The target is maltose O-acetyltransferase from Actinomycetes, an enzyme that transfers an acetyl group to sugars. The site combines a helix, exposed hydrophobic side chains on neighboring strands, and adjoining loops.

Target sequence: MLAGELYRADDPELQAGLRRAAELQRRFNDGGDPAVLRELLGSVGEDAEVRPPLYVDYGSHVTIGPRAFLNYGAVLLDVAPITIGADAQIGPGVQLLTPTHPLDARLRDKWEAAEPITLHDNVWLGGG

We start from this helical minibinder of 88 residues: SQERRERIQEIMELSIEIIIEIITFEATVEEAREVAQEIKERLQEVVDPDDEELREVVAALEEARESGNLPELKNALVWALNLAEKNQ

This is the structural model for those sequences.
């Protein structure tokens, strides 16, 4: 435990964002409260529905469009922005993971963290 | 083959499970280290040993395991997950 605290103390601003998100997603996952979801995510469109559990890095970089539906167990690693379009239908356990592993040396120093993900309007993604 | 596809699916499931535990602050450093070691070994069993991306992912997993830094472990595990997915 001491080793974990030492590592995270080196970057307190990033840690604060991650801890805020962890606290909010724990609360959302406990009761499914839409007000908590709107506090966790960057934007939640009108009539959008997200079924808990939901897991995010920051939450604040996630945008969910109007009438979109995310079934339970979604994992949205929003180091870079994640945008889910209007009327999207997302099955259980879908994973949108913005951290990348660049293979091209030219990009390694520049793009090591993440690339944005956009799911267009009316997309249908099955679970699994 | 079906068996290889199942082994890759298991790697992906183990990876996402520990990633979730890290981002929810439920994983200990030692648990994350143990799972990272397991994922490394399983990847080496299913991916071509001459694959350059495998070598890079293995190095990232080993470096993160040594440091015990949970954000580094999470990032290495995401890379491992992506490699497994590419090899389905």
């Amino acid at each position: 435990m001491l080793a974990g605290e030492l590592y995270r103390a080196d970057d307190p601003e990033l840690q604060a964002g991650l801890r805020r998100a962890a606290e909010l997603q724990r609360r959302f996952n406990d009761g499914g409260d839409p007000a908590v979801l709107r506090e966790l995510l960057g934007s939640v469109g009108e009539d959008a529905e997200v079924r808990p559990p939901l897991y995010v890095d920051y939450g604040s970089h996630v945008t969910i469009g109007p009438r979109a539906f995310l079934n339970y167990g979604a994992v949205l690693l929003d180091v870079a922005p994640i945008t889910i379009g209007a009327d999207a239908q997302i099955g259980p356990g879908v994973q949108l993971l913005t951290p990348t592993h660049p293979l091209d040396a030219r990009l390694r120093d520049k793009w090591e963290a993440a690339e944005p993900i956009t799911l267009h309007d009316n997309v249908w993604l099955g679970g699994g | 083959s079906q068996e290889r596809r199942e082994r890759i699916q298991e790697i992906m499931e183990l990876s996402i499970e520990i990633i979730i535990e890290i981002i929810t602050f439920e994983a200990t450093v030692e648990e994350a280290r143990e799972v990272a070691q397991e994922i490394k070994e399983r990847l080496q069993e299913v991916v071509d040993p001459d694959d350059e991306e495998l070598r890079e992912v293995v190095a990232a997993l080993e470096e993160a395991r040594e440091s015990g830094n949970l954000p580094e472990l999470k990032n290495a595990l995401v890379w491992a997950l992506n490699l497994a997915e590419k090899n389905q």

Every structure and binding effect described here comes from computation, not experiment. Initially, the binder's helix 1 lies against the target's Y55, V56, V75, L77 and Q95, while helix 4 reaches the target's D57, L97, T100 and H101. Each mutant is made from the running best, at first the starting design, and compared with it.

In the F25H + K74Q mutant, the predicted interaction with the target is greatly weakened. Originally, loop residue F25 rests against the target's L18, R19 and A22, and K74 in helix 4 forms a salt bridge with the target's D57. Histidine is more polar and glutamine is uncharged, so either contact could suffer, but no reliable pose emerges to tell us which.

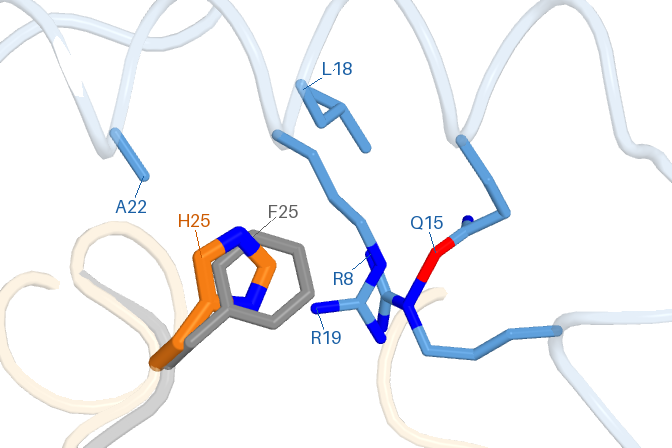
F25H overlaid on the earlier pose near the target's L18, R19 and A22, with the old side chain gray, the new one orange and target residues blue. Each close-up shows one of several predicted models, with close polar atoms joined by dashes; the text goes by what most predictions agree on, which may be fewer bonds.

In this binder, I23M + V78L reduces predicted binding. In helix 1, methionine keeps isoleucine's contacts with the target's Y55, V56 and L77. In helix 4, the longer leucine trades the target's L97 for L77 and P99. Both mutations remain hydrophobic, so shape or flexibility may be the cost.

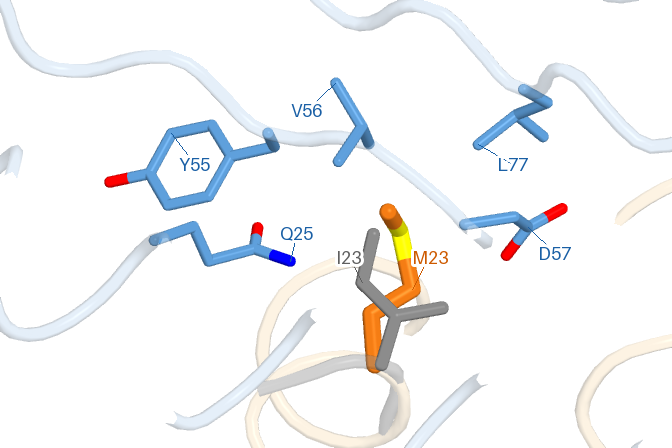
I23M beside the target's Y55, V56 and L77.

By the model's reckoning, W79Y + K86W is about as good a binder as the running best, and it is not kept. In helix 4, W79 lies against the target's T100 and H101 and hydrogen-bonds to the T100 backbone. Tyrosine loses that bond but keeps the packing, adds the target's P99 and P102, and bonds to its E112, perhaps an even trade. Position 86 makes no lasting contact either way.

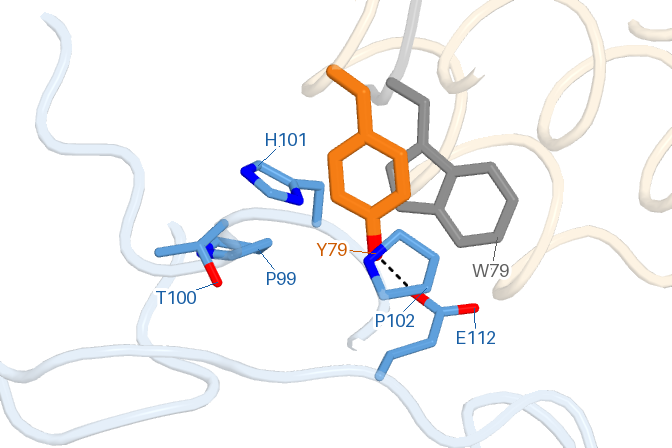
W79Y with the target's P99 to P102 and E112.

I23Y + W79Q likely makes a much looser binder, with no dependable pose. Tyrosine may crowd the target's Y55, V56 and L77, while glutamine removes the ring that covered its T100 and H101. We cannot separate these effects.

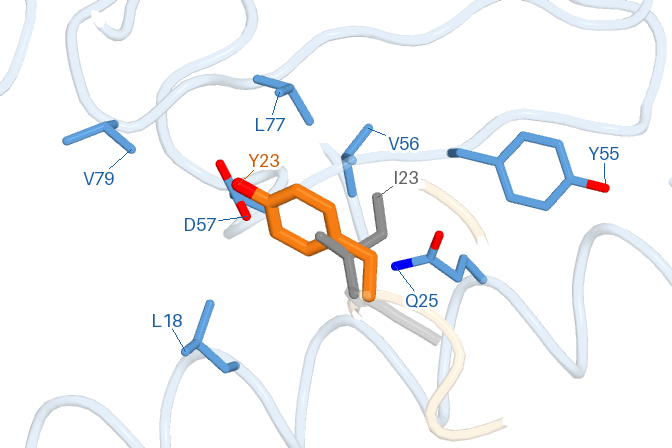
I23Y overlaid on the earlier pose near the target's Y55, V56 and L77.

Put simply, I16V + E56W + N69H is predicted to make the binder stick less tightly. Shortening I16 in helix 1 keeps the target's Q95 but loses its V75. W56 in helix 3 packs against the target's H101, which glutamate only grazed, and loop residue H69 brushes the target's D10. Added contact evidently does not guarantee a better prediction.

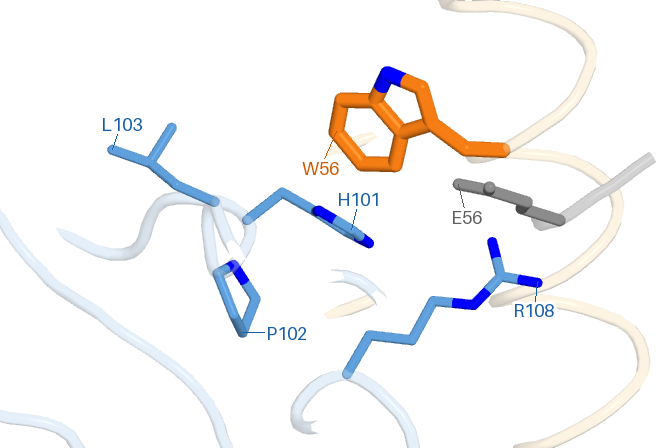
E56W near the target's H101, P102, L103 and R108.

In the I16Q + L70Q mutant, the modelled interaction is weakened. Q16 hydrogen-bonds to the target's Q95 in place of isoleucine's packing against V75 and Q95. Position 70 in helix 4 has no steady contact before or after. Both mutations at 16 give up the target's V75, a plausible shared cost, though neither is tested alone.

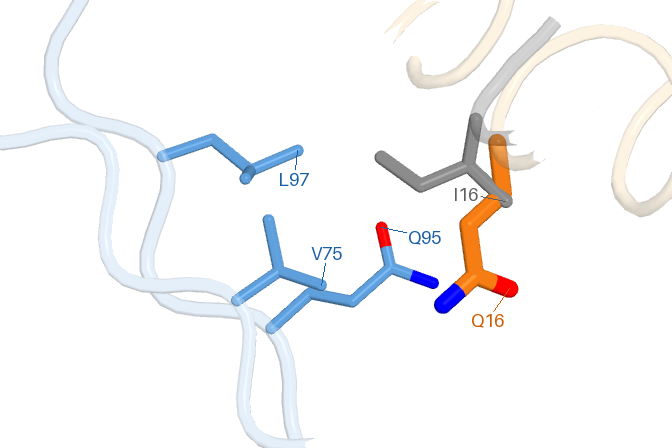
I16Q beside the target's V75, Q95 and L97.

T28V + S67I sharply reduces predicted binding and leaves the pose uncertain. Neither T28, in a loop, nor S67, in helix 3, holds the target in the running best, so the contacts do not explain this.

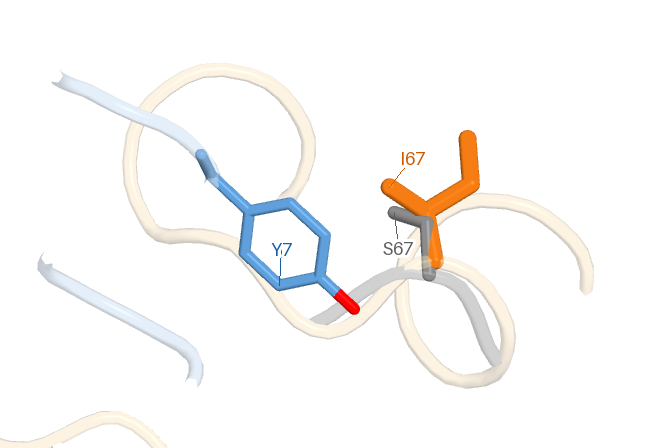
S67I overlaid on the earlier pose near the target's Y7.

The model rates I20Y + E56N + S67F a far weaker binder and cannot place it reliably. I20 in helix 1 sits against the target's Y55 and V75, where an aromatic ring may not fit. E56 only skims the target's H101 and S67 has no regular partner, but their mutations could also contribute.

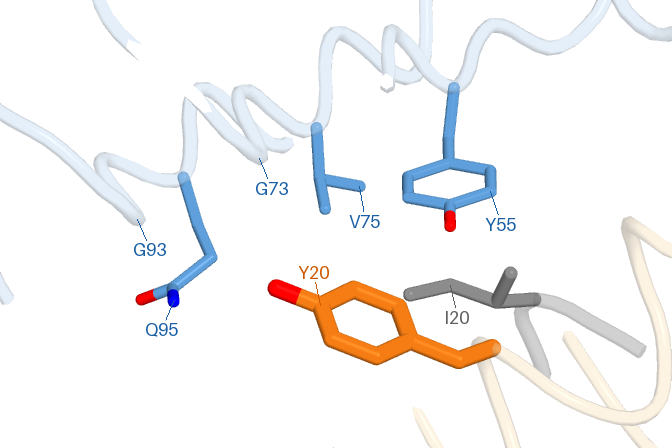
I20Y near the target's Y55, V75 and Q95.

T28Y + E56A + G68K likely loosens binding severely, again without a trustworthy pose. Of these residues, only E56 touched the target, and lightly. Replacing glycine 68 could strain its loop, but that is conjecture.

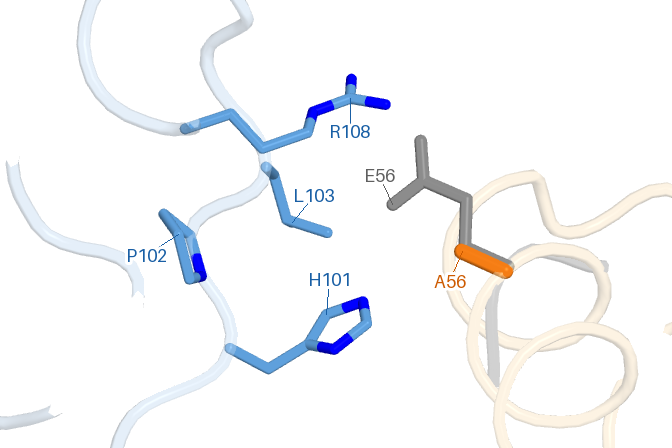
E56A overlaid on the earlier pose near the target's H101, L103 and R108.

I20L + T24N is expected to make the binder stick far less tightly, and no convincing complex forms. I20 and T24, a turn apart in helix 1, both lean on the target's Y55. Leucine and asparagine each move the side-chain branch outward, which may spoil a close fit.

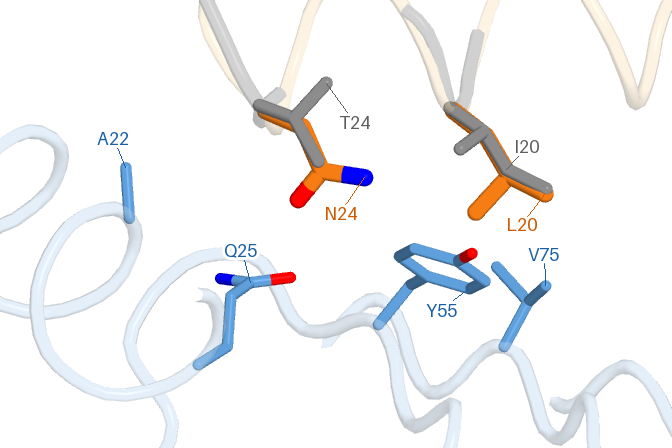
I20L and T24N overlaid on the earlier pose near the target's Y55 and V75.

In the I20F + E53L + V57I mutant, the computed interaction is much weaker and the pose unresolved. In helix 3, E53 only grazed the target's H101, and V57 had no stable contact. Suspicion falls on position 20, where the target's Y55 and V75 may leave little room, although no mutant isolates it.

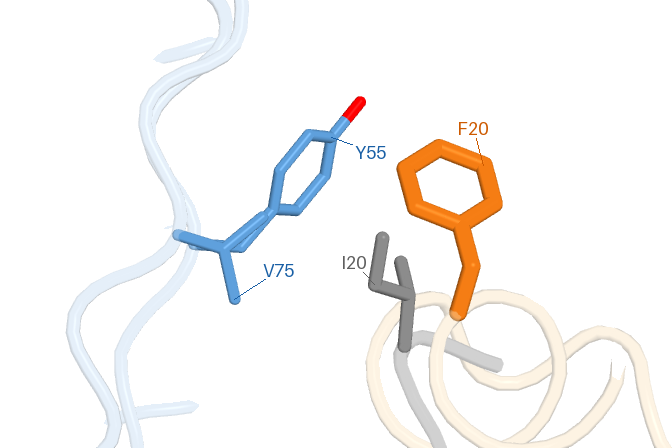
I20F beside the target's Y55 and V75.

I23M + F25S lowers predicted binding. Methionine again keeps the contacts at 23, while serine abandons the target's L18, R19 and A22 and merely brushes its R26. The binder's N82 gains hydrogen bonds to the target's backbone at P99 and T100, apparently without compensating. The starting design remains the running best.

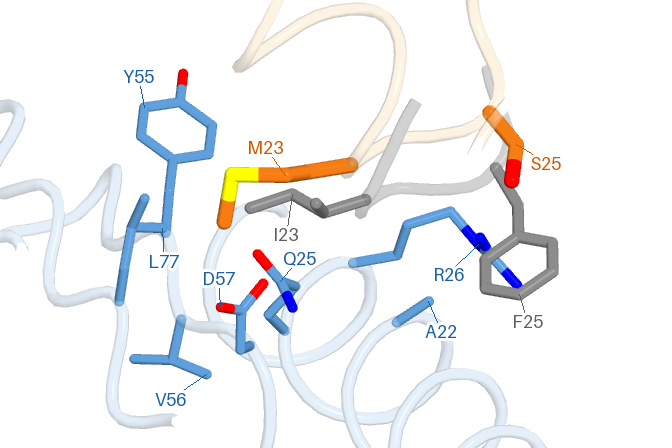
I23M and F25S with the target's A22, R26, Y55, V56 and L77.

By the model's reckoning, F25E + Q44R + N75S is a stronger binder, and it becomes the running best. E25 retains the target's A22 and forms a salt bridge with its R26, so an aromatic ring is not essential here. In helix 4, S75 hydrogen-bonds to the target's E112, whereas asparagine only skimmed P99. Position 44 in helix 2 still makes no steady contact. The binder's N82 also bonds to the target's P99 backbone. The new polar pairs probably help, but the credit cannot be divided.

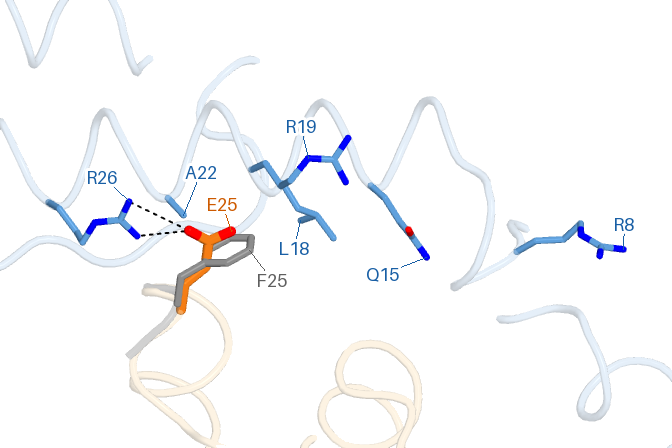
F25E with the target's L18, R19, A22 and R26.

W79R likely makes a looser binder than this new running best. Tryptophan bonds to the target's T100 backbone and packs against its H101, P102 and E112; arginine only grazes H101 and the like-charged R108. Together with the tyrosine and glutamine mutants, this single mutation suggests a preference for an aromatic ring.

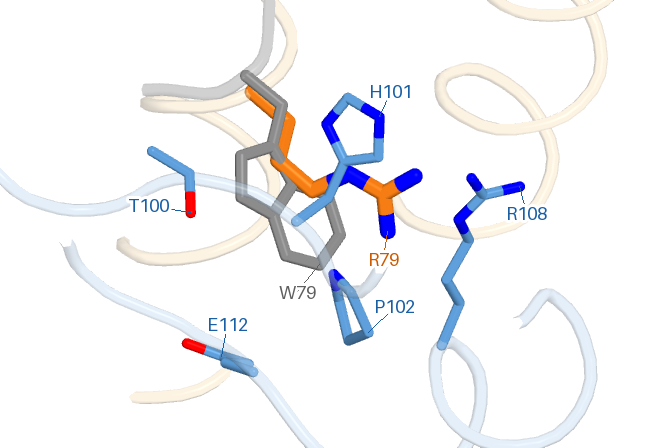
W79R near the target's T100, H101, P102, R108 and E112.

N82E is predicted to make the binder stick more tightly, and it is carried forward. This helix 4 residue exchanges a hydrogen bond to the target's P99 backbone for one to its H101. Glutamate's reach and charge plausibly suit a histidine partner. Other contacts shift too: the binder's E53 meets the target's L103, and its P71 meets the target's Q15.

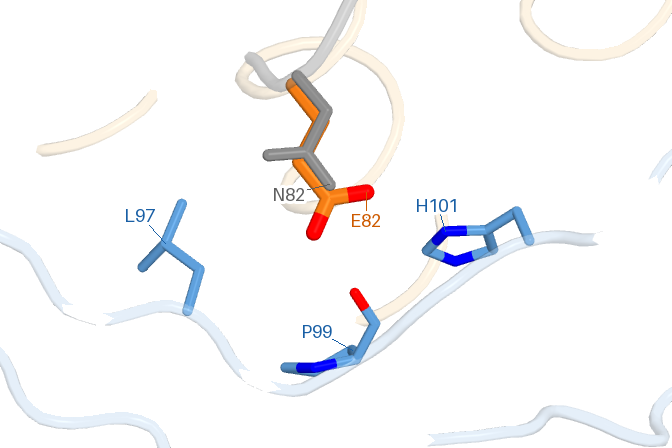
N82E with the target's L97, P99 and H101.

In the E53D + E56T + A59G mutant, the predicted interaction is weakened. In the running best, E53 and E56 both touch the target's L103, and E56 forms a salt bridge with its R108. Now D53 bonds to the target's H101, E82 loses its own bond there, and T56 and G59 only brush P102 and R108, respectively. The shorter side chains seem to sacrifice useful pairings, and glycine may destabilize helix 3.

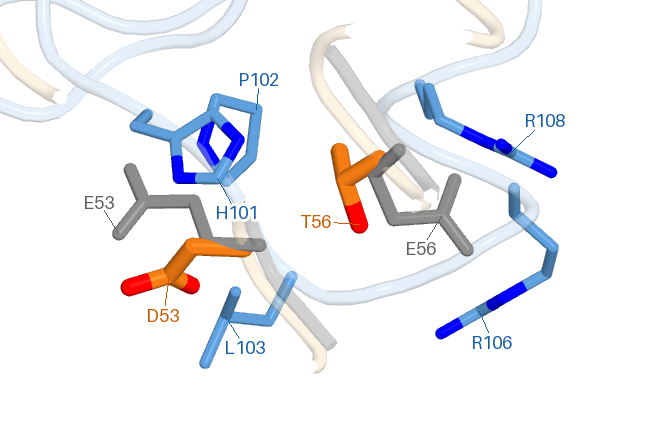
E56T and E53D near the target's H101, L103 and R108.

I20V + E85Q boosts predicted binding and becomes the running best. Valine keeps the target's Y55 but releases its V75, as does the binder's I16, so contact with V75 is dispensable here. Unlike leucine or the aromatics, valine is smaller than isoleucine and branches at the same carbon, perhaps letting helix 1 settle differently. In helix 4, Q85 hydrogen-bonds to the target's Q95, where glutamate barely reached Q95 and L97. Either mutation could supply the gain.

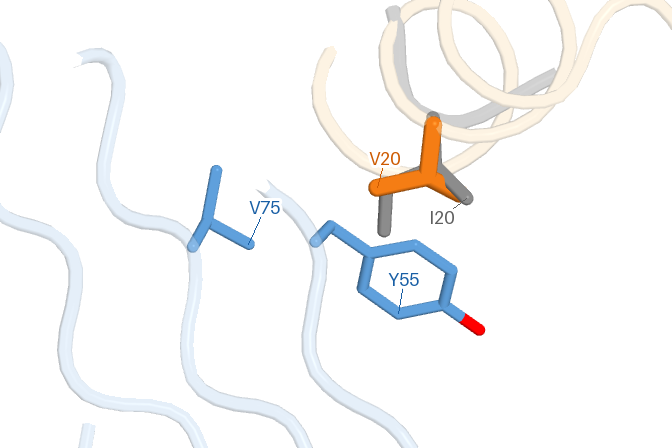
I20V beside the target's Y55 and V75.

The model judges T24W + E82N a far weaker binder. Tryptophan keeps threonine's contacts with the target's R26 and Y55 but trades its Q25 for N29. N82 returns to the target's P99 backbone, undoing an earlier gain. The binder's E56 also loses the target's L103 and R108, which suggests a shifted interface, possibly pushed by the bulky ring.

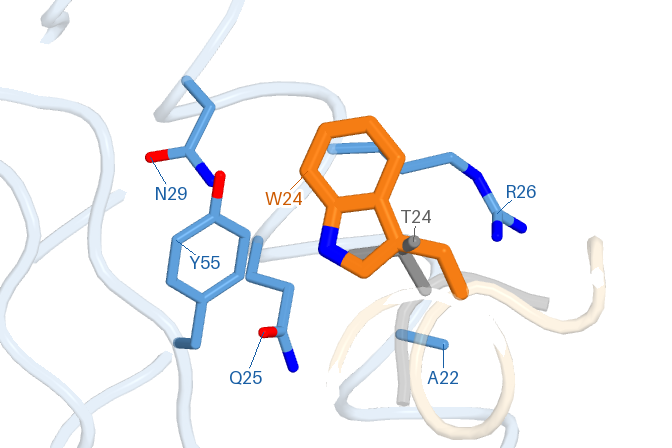
T24W with the target's Q25, R26, N29 and Y55.

Q85I likely makes the binder neither tighter nor looser, and it is not kept. Isoleucine only grazes the target's Q95 and L97, and the salt bridge from E56 to the target's R108 disappears. Neither that bridge nor glutamine's hydrogen bond appears indispensable by itself.

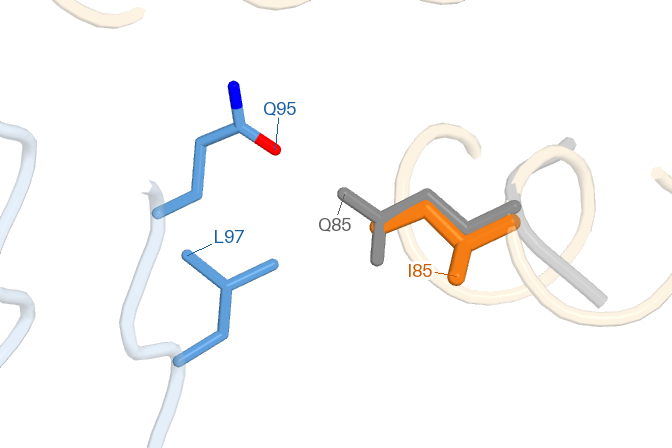
Q85I near the target's Q95 and L97.

The overall best carries I20V + F25E + Q44R + N75S + N82E + E85Q. Its predicted binding is far better than the starting design's, and its modelled interface is confident.

Final sequence: SQERRERIQEIMELSIEIIVEIITEEATVEEAREVAQEIKERLREVVDPDDEELREVVAALEEARESGNLPELKSALVWALELAQKNQ

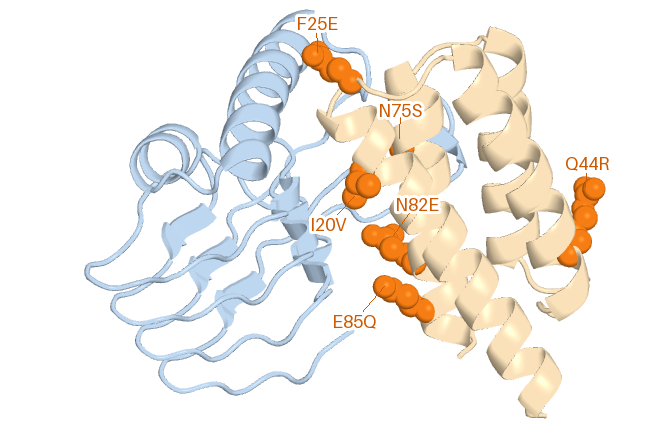
The final complex, with the target pale blue, the binder pale orange and side chains that differ from the start as orange spheres.

For this target, the predictions favor compact packing surrounded by matched polar groups. Helix 1 does best with isoleucine at 16 against the target's Q95, and with small, branched V20 and T24 against its Y55. On helix 4, hydrophobic V78 and L81 cover the target's L77, P99 and L97, and an aromatic residue at 79 lies against its H101.

Around this core, the favored design pairs binder E25, E56 and E72 with the target's R26, R108 and K110, and binder K74 with the target's D57. A small hydroxyl at 75 meets the target's E112, and glutamate at 82 meets its H101, the one gain traced to a single mutation. Position 85 accepts glutamine or isoleucine. The predictions argue against arginine at 79 and, less certainly because the mutations come in groups, against bulkier residues at 20, 23 and 24 or shortened acids on helix 3.